Q: The target is a DNA-binding HxlR family transcriptional regulator from Streptomyces.

Target sequence: MVHRRDDPNVCGVTAAISVIEGKWKTMLLWLLESGPQRPAALRRKAPGLTEKVLTVALREMEADGLVHREVHDVLPPKTVYSLTEFGRELAEALAPLSGWGHRRLEKMARAEAAAS

Starting nanobody, numbered sequentially along the chain: QVQLVESGGGLVQPGGSLRLSCAASGSVDAIYEIGWYRQAPGEQRESVASMTRDDAVKYADSVKGRFTISRDNAKNTVALQMNSLKPEDTAVYYCHASALIGWFSFEYWGQGTQVTVSS

Predicted complex (target, then binder):
Amino acid sequence: MVHRRDDPNVCGVTAAISVIEGKWKTMLLWLLESGPQRPAALRRKAPGLTEKVLTVALREMEADGLVHREVHDVLPPKTVYSLTEFGRELAEALAPLSGWGHRRLEKMARAEAAAS
Amino acid sequence: QVQLVESGGGLVQPGGSLRLSCAASGSVDAIYEIGWYRQAPGEQRESVASMTRDDAVKYADSVKGRFTISRDNAKNTVALQMNSLKPEDTAVYYCHASALIGWFSFEYWGQGTQVTVSS
Repeated sequence: MVHRRDDPNVCGVTAAISVIEGKWKTMLLWLLESGPQRPAALRRKAPGLTEKVLTVALREMEADGLVHREVHDVLPPKTVYSLTEFGRELAEALAPLSGWGHRRLEKMARAEAAAS
Repeated sequence: QVQLVESGGGLVQPGGSLRLSCAASGSVDAIYEIGWYRQAPGEQRESVASMTRDDAVKYADSVKGRFTISRDNAKNTVALQMNSLKPEDTAVYYCHASALIGWFSFEYWGQGTQVTVSS
């Protein structure tokens, strides 16, 4: 069934947020901006990220078109992840949002100081 | 990575004063909050004083009026002037910083400096 023309159920911001939900996807986007990386490198840069959680997150990001997985046919097999063009566009859109978030963190710290 | 180095701890009599210093070094985009926590034996670590990048300050109720946090931007250090010290102020004092690296905030701790208030 196609969407009704006058149904306001879909928000572009909500659609963007839906592909970065969870603890780790924004960190993975940020880490992959510097270029292609192997899963082990991503884990070293993200303390607390287990292999199982990383695999699930990367698979979901691949399904959402944000990352590309390349498997090199060598011994042992080598898997490398990189941002797609669509994934890089999302990361660029998130940069100003992170700036806003940083200002919010500073505002909260200042508010705590005023209350003390 | 940020490195925090404390100095200035020691033994002092009740009613005395000490000045702690914390030097921050390392490669970060910003340190937006820096300050002091303390932990007495058998107790939880507690916030003592902190300062934002724009010099807004926060104090624990137990130290208001006795402790003063200040910053020396030329030396990239934060100091805690502790006056009218009481035996209850005896603890290990830790420098703590919240730093921005890229999109994320990270927390850093110093090794701690002992403050003992005893006759």

A: All structures and outcomes here come from computation, with nothing measured by experiment.

Q: The first variant is T52V+I101V. In the binder, Thr52 of CDR2 rests on target Ala109, and Ile101 of CDR3 on target Trp30. What happens?

A: Predicted binding is stronger, so this becomes the incumbent. Val52 touches target Arg110 as well as Ala109, while Val101 stays on Trp30. The salt bridge to Arg110 passes from binder Asp54 to Asp55, and binder Phe106 reaches target Met27. Valine may suit the nonpolar surface at Ala109 better than threonine, but neither substitution can be credited separately.

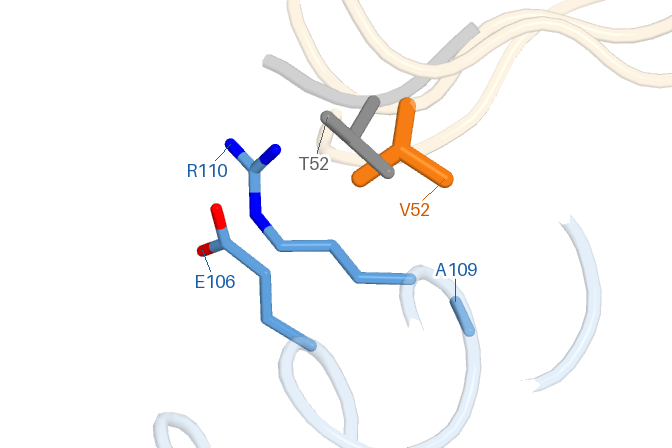
T52V near target Glu106, Ala109 and Arg110, with the old side chain gray, the new one orange and target residues blue. Here and below, any dashes link polar atoms that lie close in one sampled model; the description keeps to bonds found in a majority of the models.

Q: What about V52I+K58I in CDR2? Val52 lies against target Ala109 and Arg110, and Lys58 against Ala113 and Ser116.

A: It scores far below the incumbent. Ile52 keeps only Arg110, and Ile58 touches target Arg110, Ala113 and Ala114. Farther away, binder Gly102 loses its backbone hydrogen bond to target His102, and binder Phe106 leaves Met27. Extra bulk at 52 or the missing charge at 58 could be responsible.

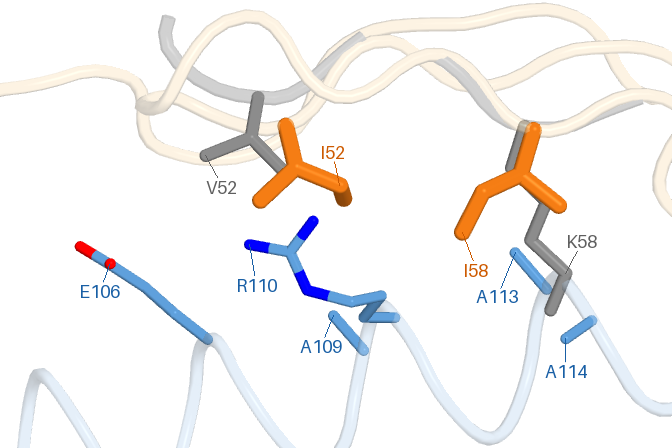
V52I+K58I, with the old binder laid onto the new pose, near target Glu106, Ala109, Arg110, Ala113 and Ala114.

Q: Arg53 in CDR2 lies against target Glu106 and forms a salt bridge with it. How does R53S fare?

A: This is expected to be a much weaker binder. Ser53 only grazes target Arg110, and the bridge from binder Asp55 to Arg110 also disappears. Serine is short and neutral, so it probably leaves this charged patch without a suitable partner.

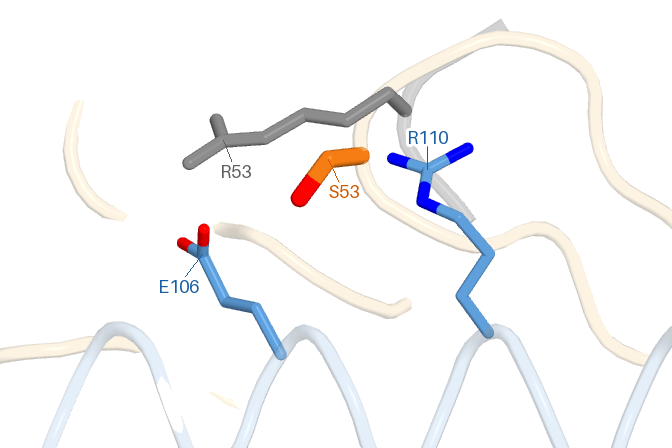
R53S beside target Glu106 and Arg110.

Q: R53E+L100W reverses the charge facing target Glu106 and enlarges CDR3's Leu100, which touches target His102. What is the result?

A: Predicted binding is far weaker. Glu53 pairs with target Arg110 instead, while Trp100 contacts His102 and Leu105 and hydrogen-bonds to Glu106. However, binder Gly102 loses its hydrogen bond, Trp103 leaves target Leu29, and Phe106 leaves target Met27. Given R53S, losing the arginine is a plausible cause, though the tryptophan may also disturb CDR3.

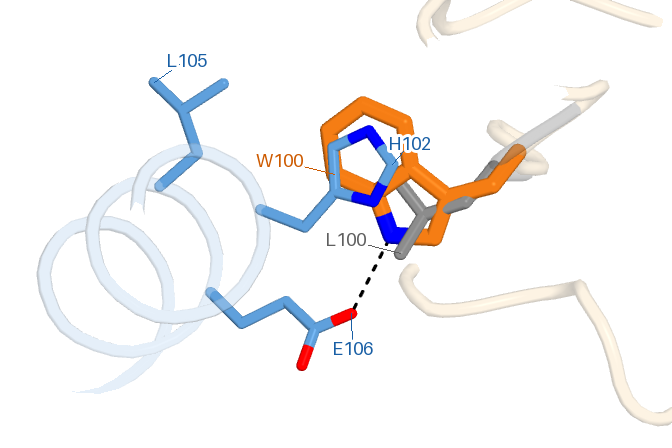
L100W among target His102, Leu105 and Glu106.

Q: Next is R53F+F104M. Arg53 pairs with target Glu106, and Phe104 in CDR3 sits against target Thr26, Met27 and Trp30.

A: The variant falls far below the incumbent. No reliable binding arrangement emerges, so there are no new contacts to interpret. Removing a salt bridge and an aromatic ring together may weaken separate parts of the interface.

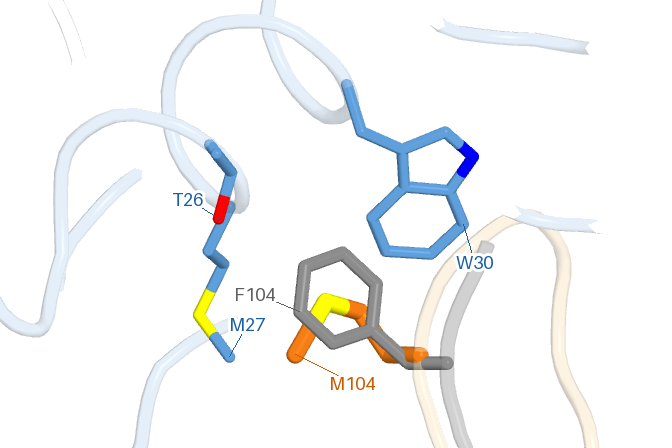
F104M with target Thr26, Met27 and Trp30.

Q: The backbone of binder Gly102, in CDR3, hydrogen-bonds to target His102. What does G102R do?

A: It makes predicted binding much weaker. Arg102 lies on target Trp30 and forms a salt bridge with Glu33, but the backbone bond is gone. Binder Lys58 also leaves target Ser116, and Phe106 leaves Met27. The loop may need glycine's small size or flexibility more than an added charge pair.

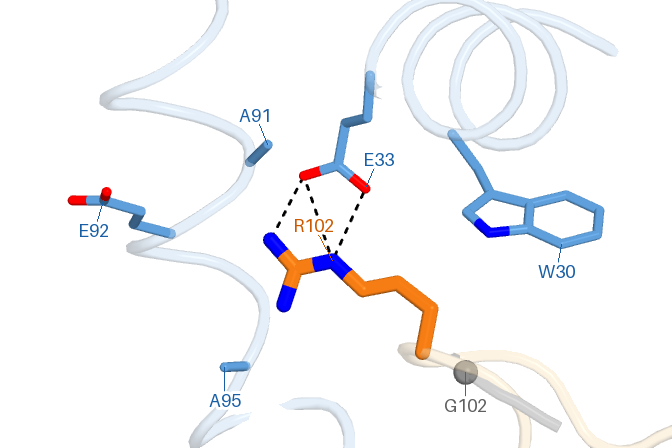
G102R near target Trp30, Glu33, Ala91, Glu92 and Ala95.

Q: And L100T, which puts a smaller, polar side chain where Leu100 meets target His102?

A: It scores about level with the incumbent, which stays. Thr100 still touches His102, suggesting that this contact does not specifically require leucine.

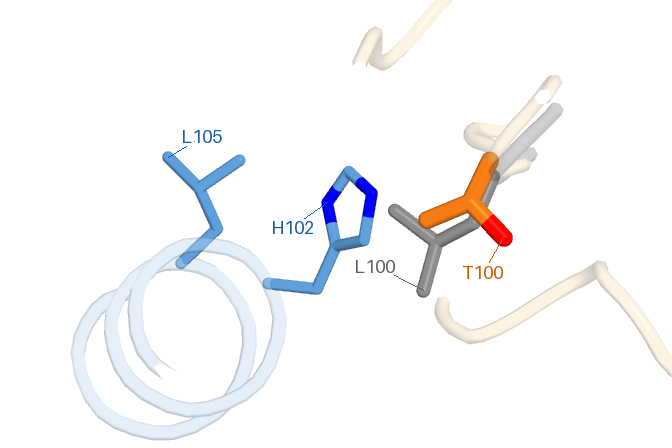
L100T beside target His102 and Leu105.

Q: G102A adds only a methyl group to the glycine whose backbone bonds to target His102. How does that compare?

A: The variant is expected to be a far weaker binder. Ala102 touches target Trp30 and lacks the hydrogen bond. Since alanine and arginine both fare poorly, the likely issue is having a side chain here at all, through crowding or a restricted backbone.

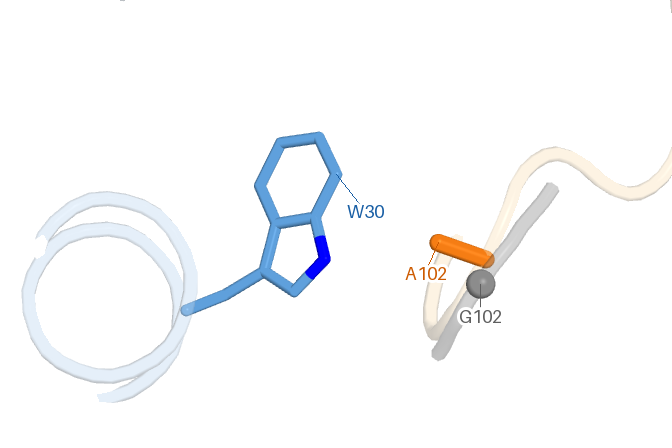
G102A next to target Trp30.

Q: What does K58I do alone? Lys58 contacts target Ala113 and Ser116.

A: It scores well below the incumbent, a large drop that needs no help from V52I. Ile58 keeps only Ala113, and binder Arg53 no longer nestles against target Glu106. Lysine's reach and charge probably matter near target Glu112, with which it forms a salt bridge in the starting design.

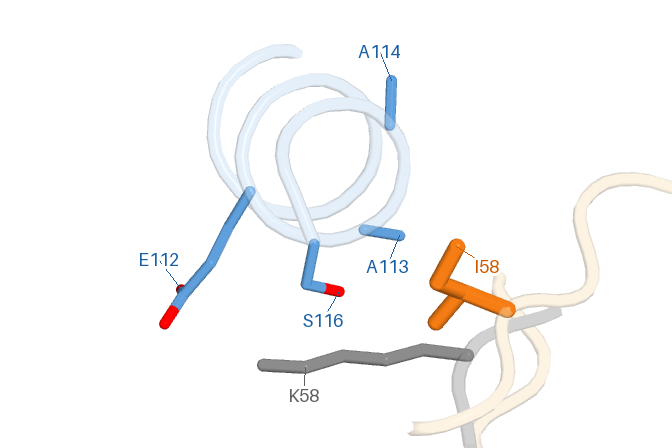
K58I near target Glu112, Ala113, Ala114 and Ser116.

Q: Consider L100F+F104E. Leu100 touches target His102, and Phe104 covers target Thr26, Met27 and Trp30.

A: Predicted binding is much weaker, and the complex cannot be modelled with confidence. A carboxylate on the largely nonpolar patch around Met27 and Trp30 is a likely problem, although this pair does not separate the two effects.

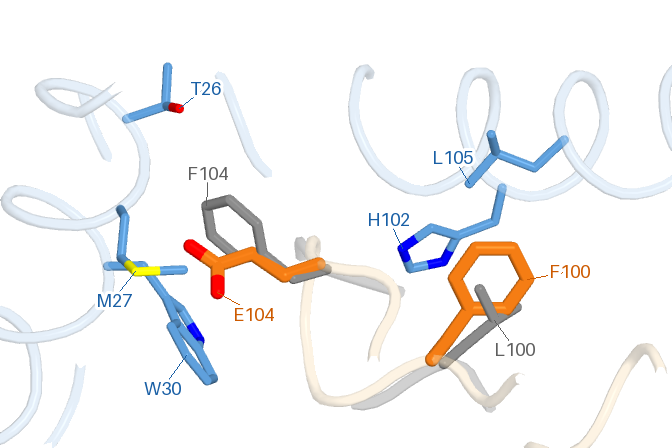
L100F+F104E, laid onto the earlier design's pose, near target Thr26, Met27, Trp30, His102 and Leu105.

Q: L100R brings a positive charge to Leu100's contact with target His102. Where does it land?

A: Below the incumbent. Arg100 keeps the contact and adds a hydrogen bond to His102, and binder Ala56 meets target Arg110. But binder Arg53 now sits near the like charge of Arg110, and Phe106 comes away from target Met27. Those shifts may outweigh the new bond.

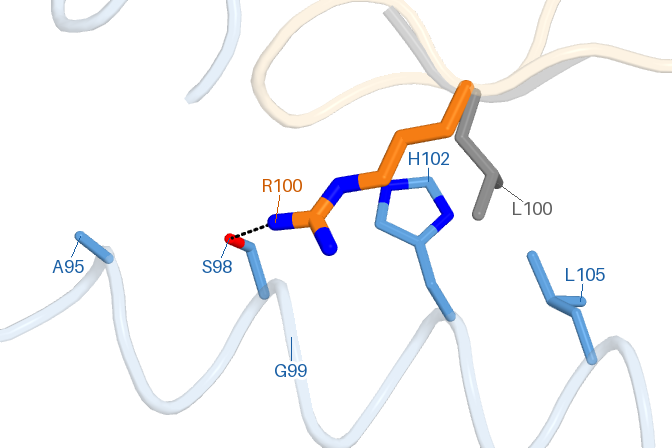
L100R among target Ala95, Ser98, Gly99, His102 and Leu105.

Q: Trp103 in CDR3 contacts target Leu29, Trp30, Ala91, Leu94 and Ser98, and its backbone hydrogen-bonds to His102. What follows from W103I?

A: A much weaker binder is expected, and no dependable placement is found. Isoleucine is hydrophobic too, but it probably cannot fill the space between these helical residues as the broad indole ring does.

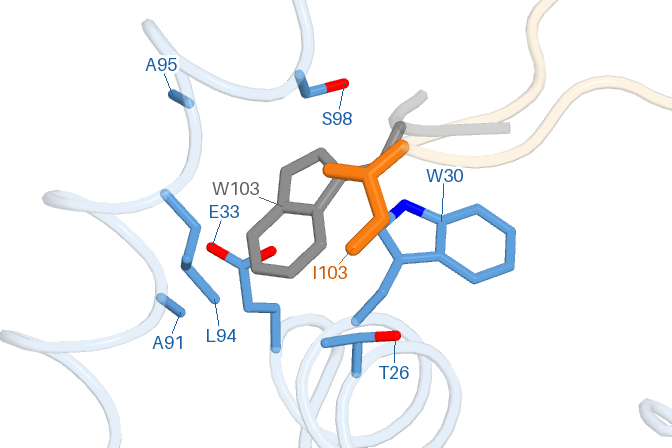
W103I with target Thr26, Trp30, Glu33, Ala91, Leu94, Ala95 and Ser98.

Q: In CDR1, Tyr32 lies on target Leu105 and Glu106. How does Y32W do?

A: It scores above the incumbent and replaces it. Trp32 keeps those contacts and extends to target His102, while binder Ala56 touches Arg110. The larger ring probably covers this helical surface more fully. Binder Gly102 loses its backbone hydrogen bond, so that bond appears dispensable.

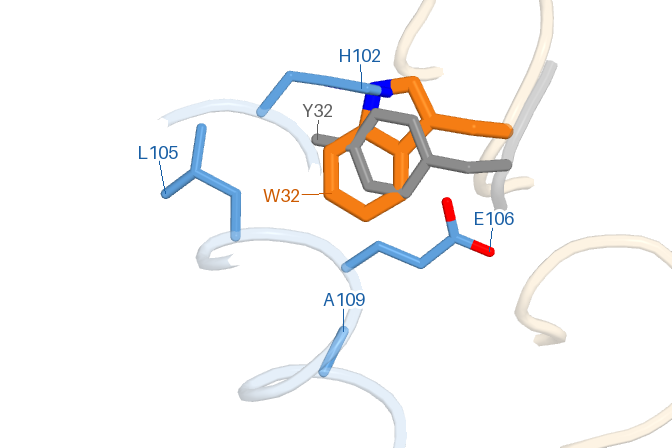
Y32W beside target His102, Leu105, Glu106 and Ala109.

Q: With Trp32 in place, binder Gly102 only brushes target Trp30. What about G102Q?

A: Predicted binding is far weaker. Gln102 rests against Trp30 and hydrogen-bonds to it, so its contacts do not explain the drop. With no backbone bond left to lose here, the loop's need for glycine's size or flexibility best fits all three replacements.

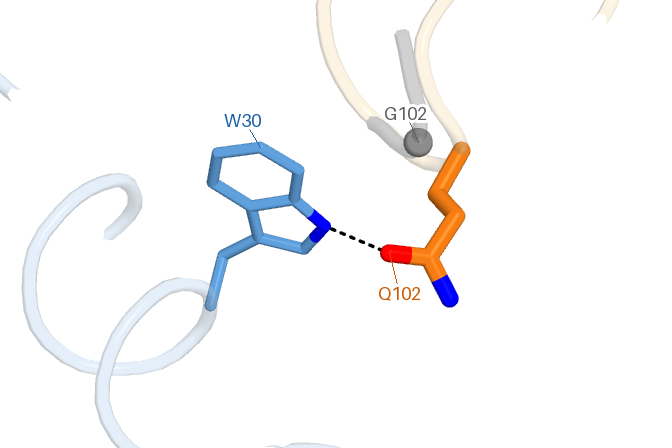
G102Q next to target Trp30.

Q: W32Q+V52E makes two positions polar. Trp32 covers target His102, Leu105 and Glu106, and Val52 touches Ala109 and Arg110. What is predicted?

A: The variant scores far below the incumbent, with no trustworthy model of the complex. Glutamine gives up the ring's broad surface, and glutamate puts a charge by nonpolar Ala109. Either could account for the loss.

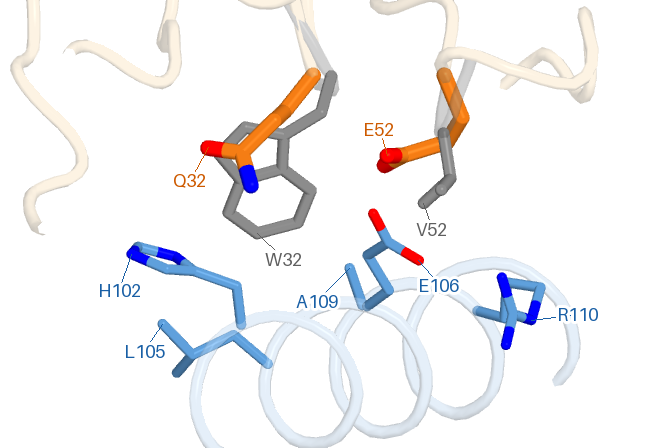
W32Q+V52E near target His102, Leu105, Glu106, Ala109 and Arg110.

Q: And L100F alone, where Leu100 contacts target His102?

A: It is expected to be a stronger binder and becomes the incumbent. Phe100 stays on His102 and reaches target Glu106, though binder Lys58 lies less closely against Glu112. A flat, uncharged ring may cover this spot better than leucine or threonine, without arginine's charge. This points to F104E as the trouble in L100F+F104E, although that variant also lacks Trp32.

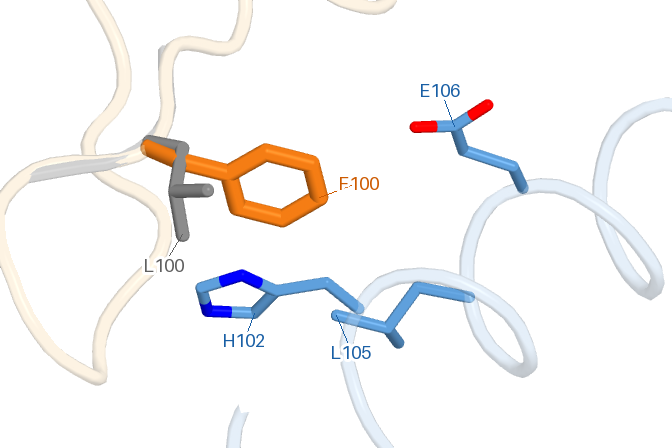
L100F beside target His102, Leu105 and Glu106.

Q: Which design is best overall?

A: The one carrying Y32W+T52V+L100F+I101V. Its predicted binding is far stronger than the starting design's, and its interface is modelled with confidence.

Final sequence: QVQLVESGGGLVQPGGSLRLSCAASGSVDAIWEIGWYRQAPGEQRESVASMVRDDAVKYADSVKGRFTISRDNAKNTVALQMNSLKPEDTAVYYCHASAFVGWFSFEYWGQGTQVTVSS

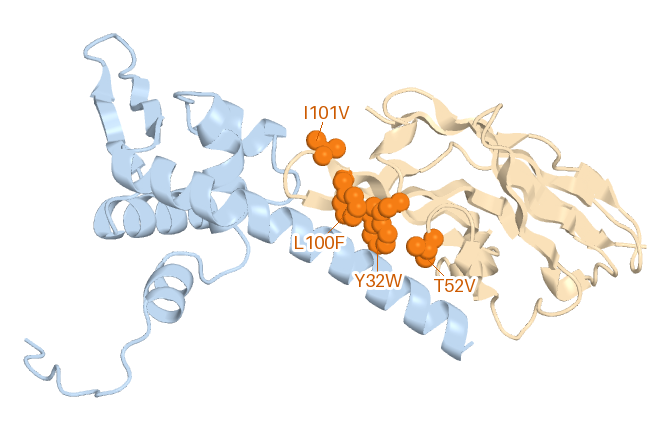
The whole final complex, with the target pale blue, the binder pale orange and side chains that differ from the start as orange spheres.

Q: What does this target want from a binder?

A: The predictions favor a hydrophobic CDR3 against the helical surface around target Trp30. Binder Trp103 appears central, contacting target Thr26, Leu29, Trp30, Ala91, Leu94 and Ser98, with a backbone hydrogen bond to His102. Binder Val101, Phe104 and Phe106 complete the cover over target Trp30 and Met27, though Phe104 is only ever replaced alongside another residue. Binder position 102 is best left as glycine.

Along target His102, Leu105 and Glu106, the predictions favor aromatic rings, tryptophan at binder position 32 and phenylalanine at 100. In CDR2 they favor a compact valine at 52 against target Ala109, supported only in combination with Val101, and complementary charges around it. Binder Arg53 pairs with target Glu106, Asp55 with Arg110, and Lys58 with Glu112.

They argue against shrinking binder Trp103, removing the positive side chains at 53 or 58, placing arginine at 100, or adding a side chain at 102, even one that makes a new salt bridge or hydrogen bond. Acidic residues at 52 and 104 also look unfavorable, though that evidence comes only from paired substitutions.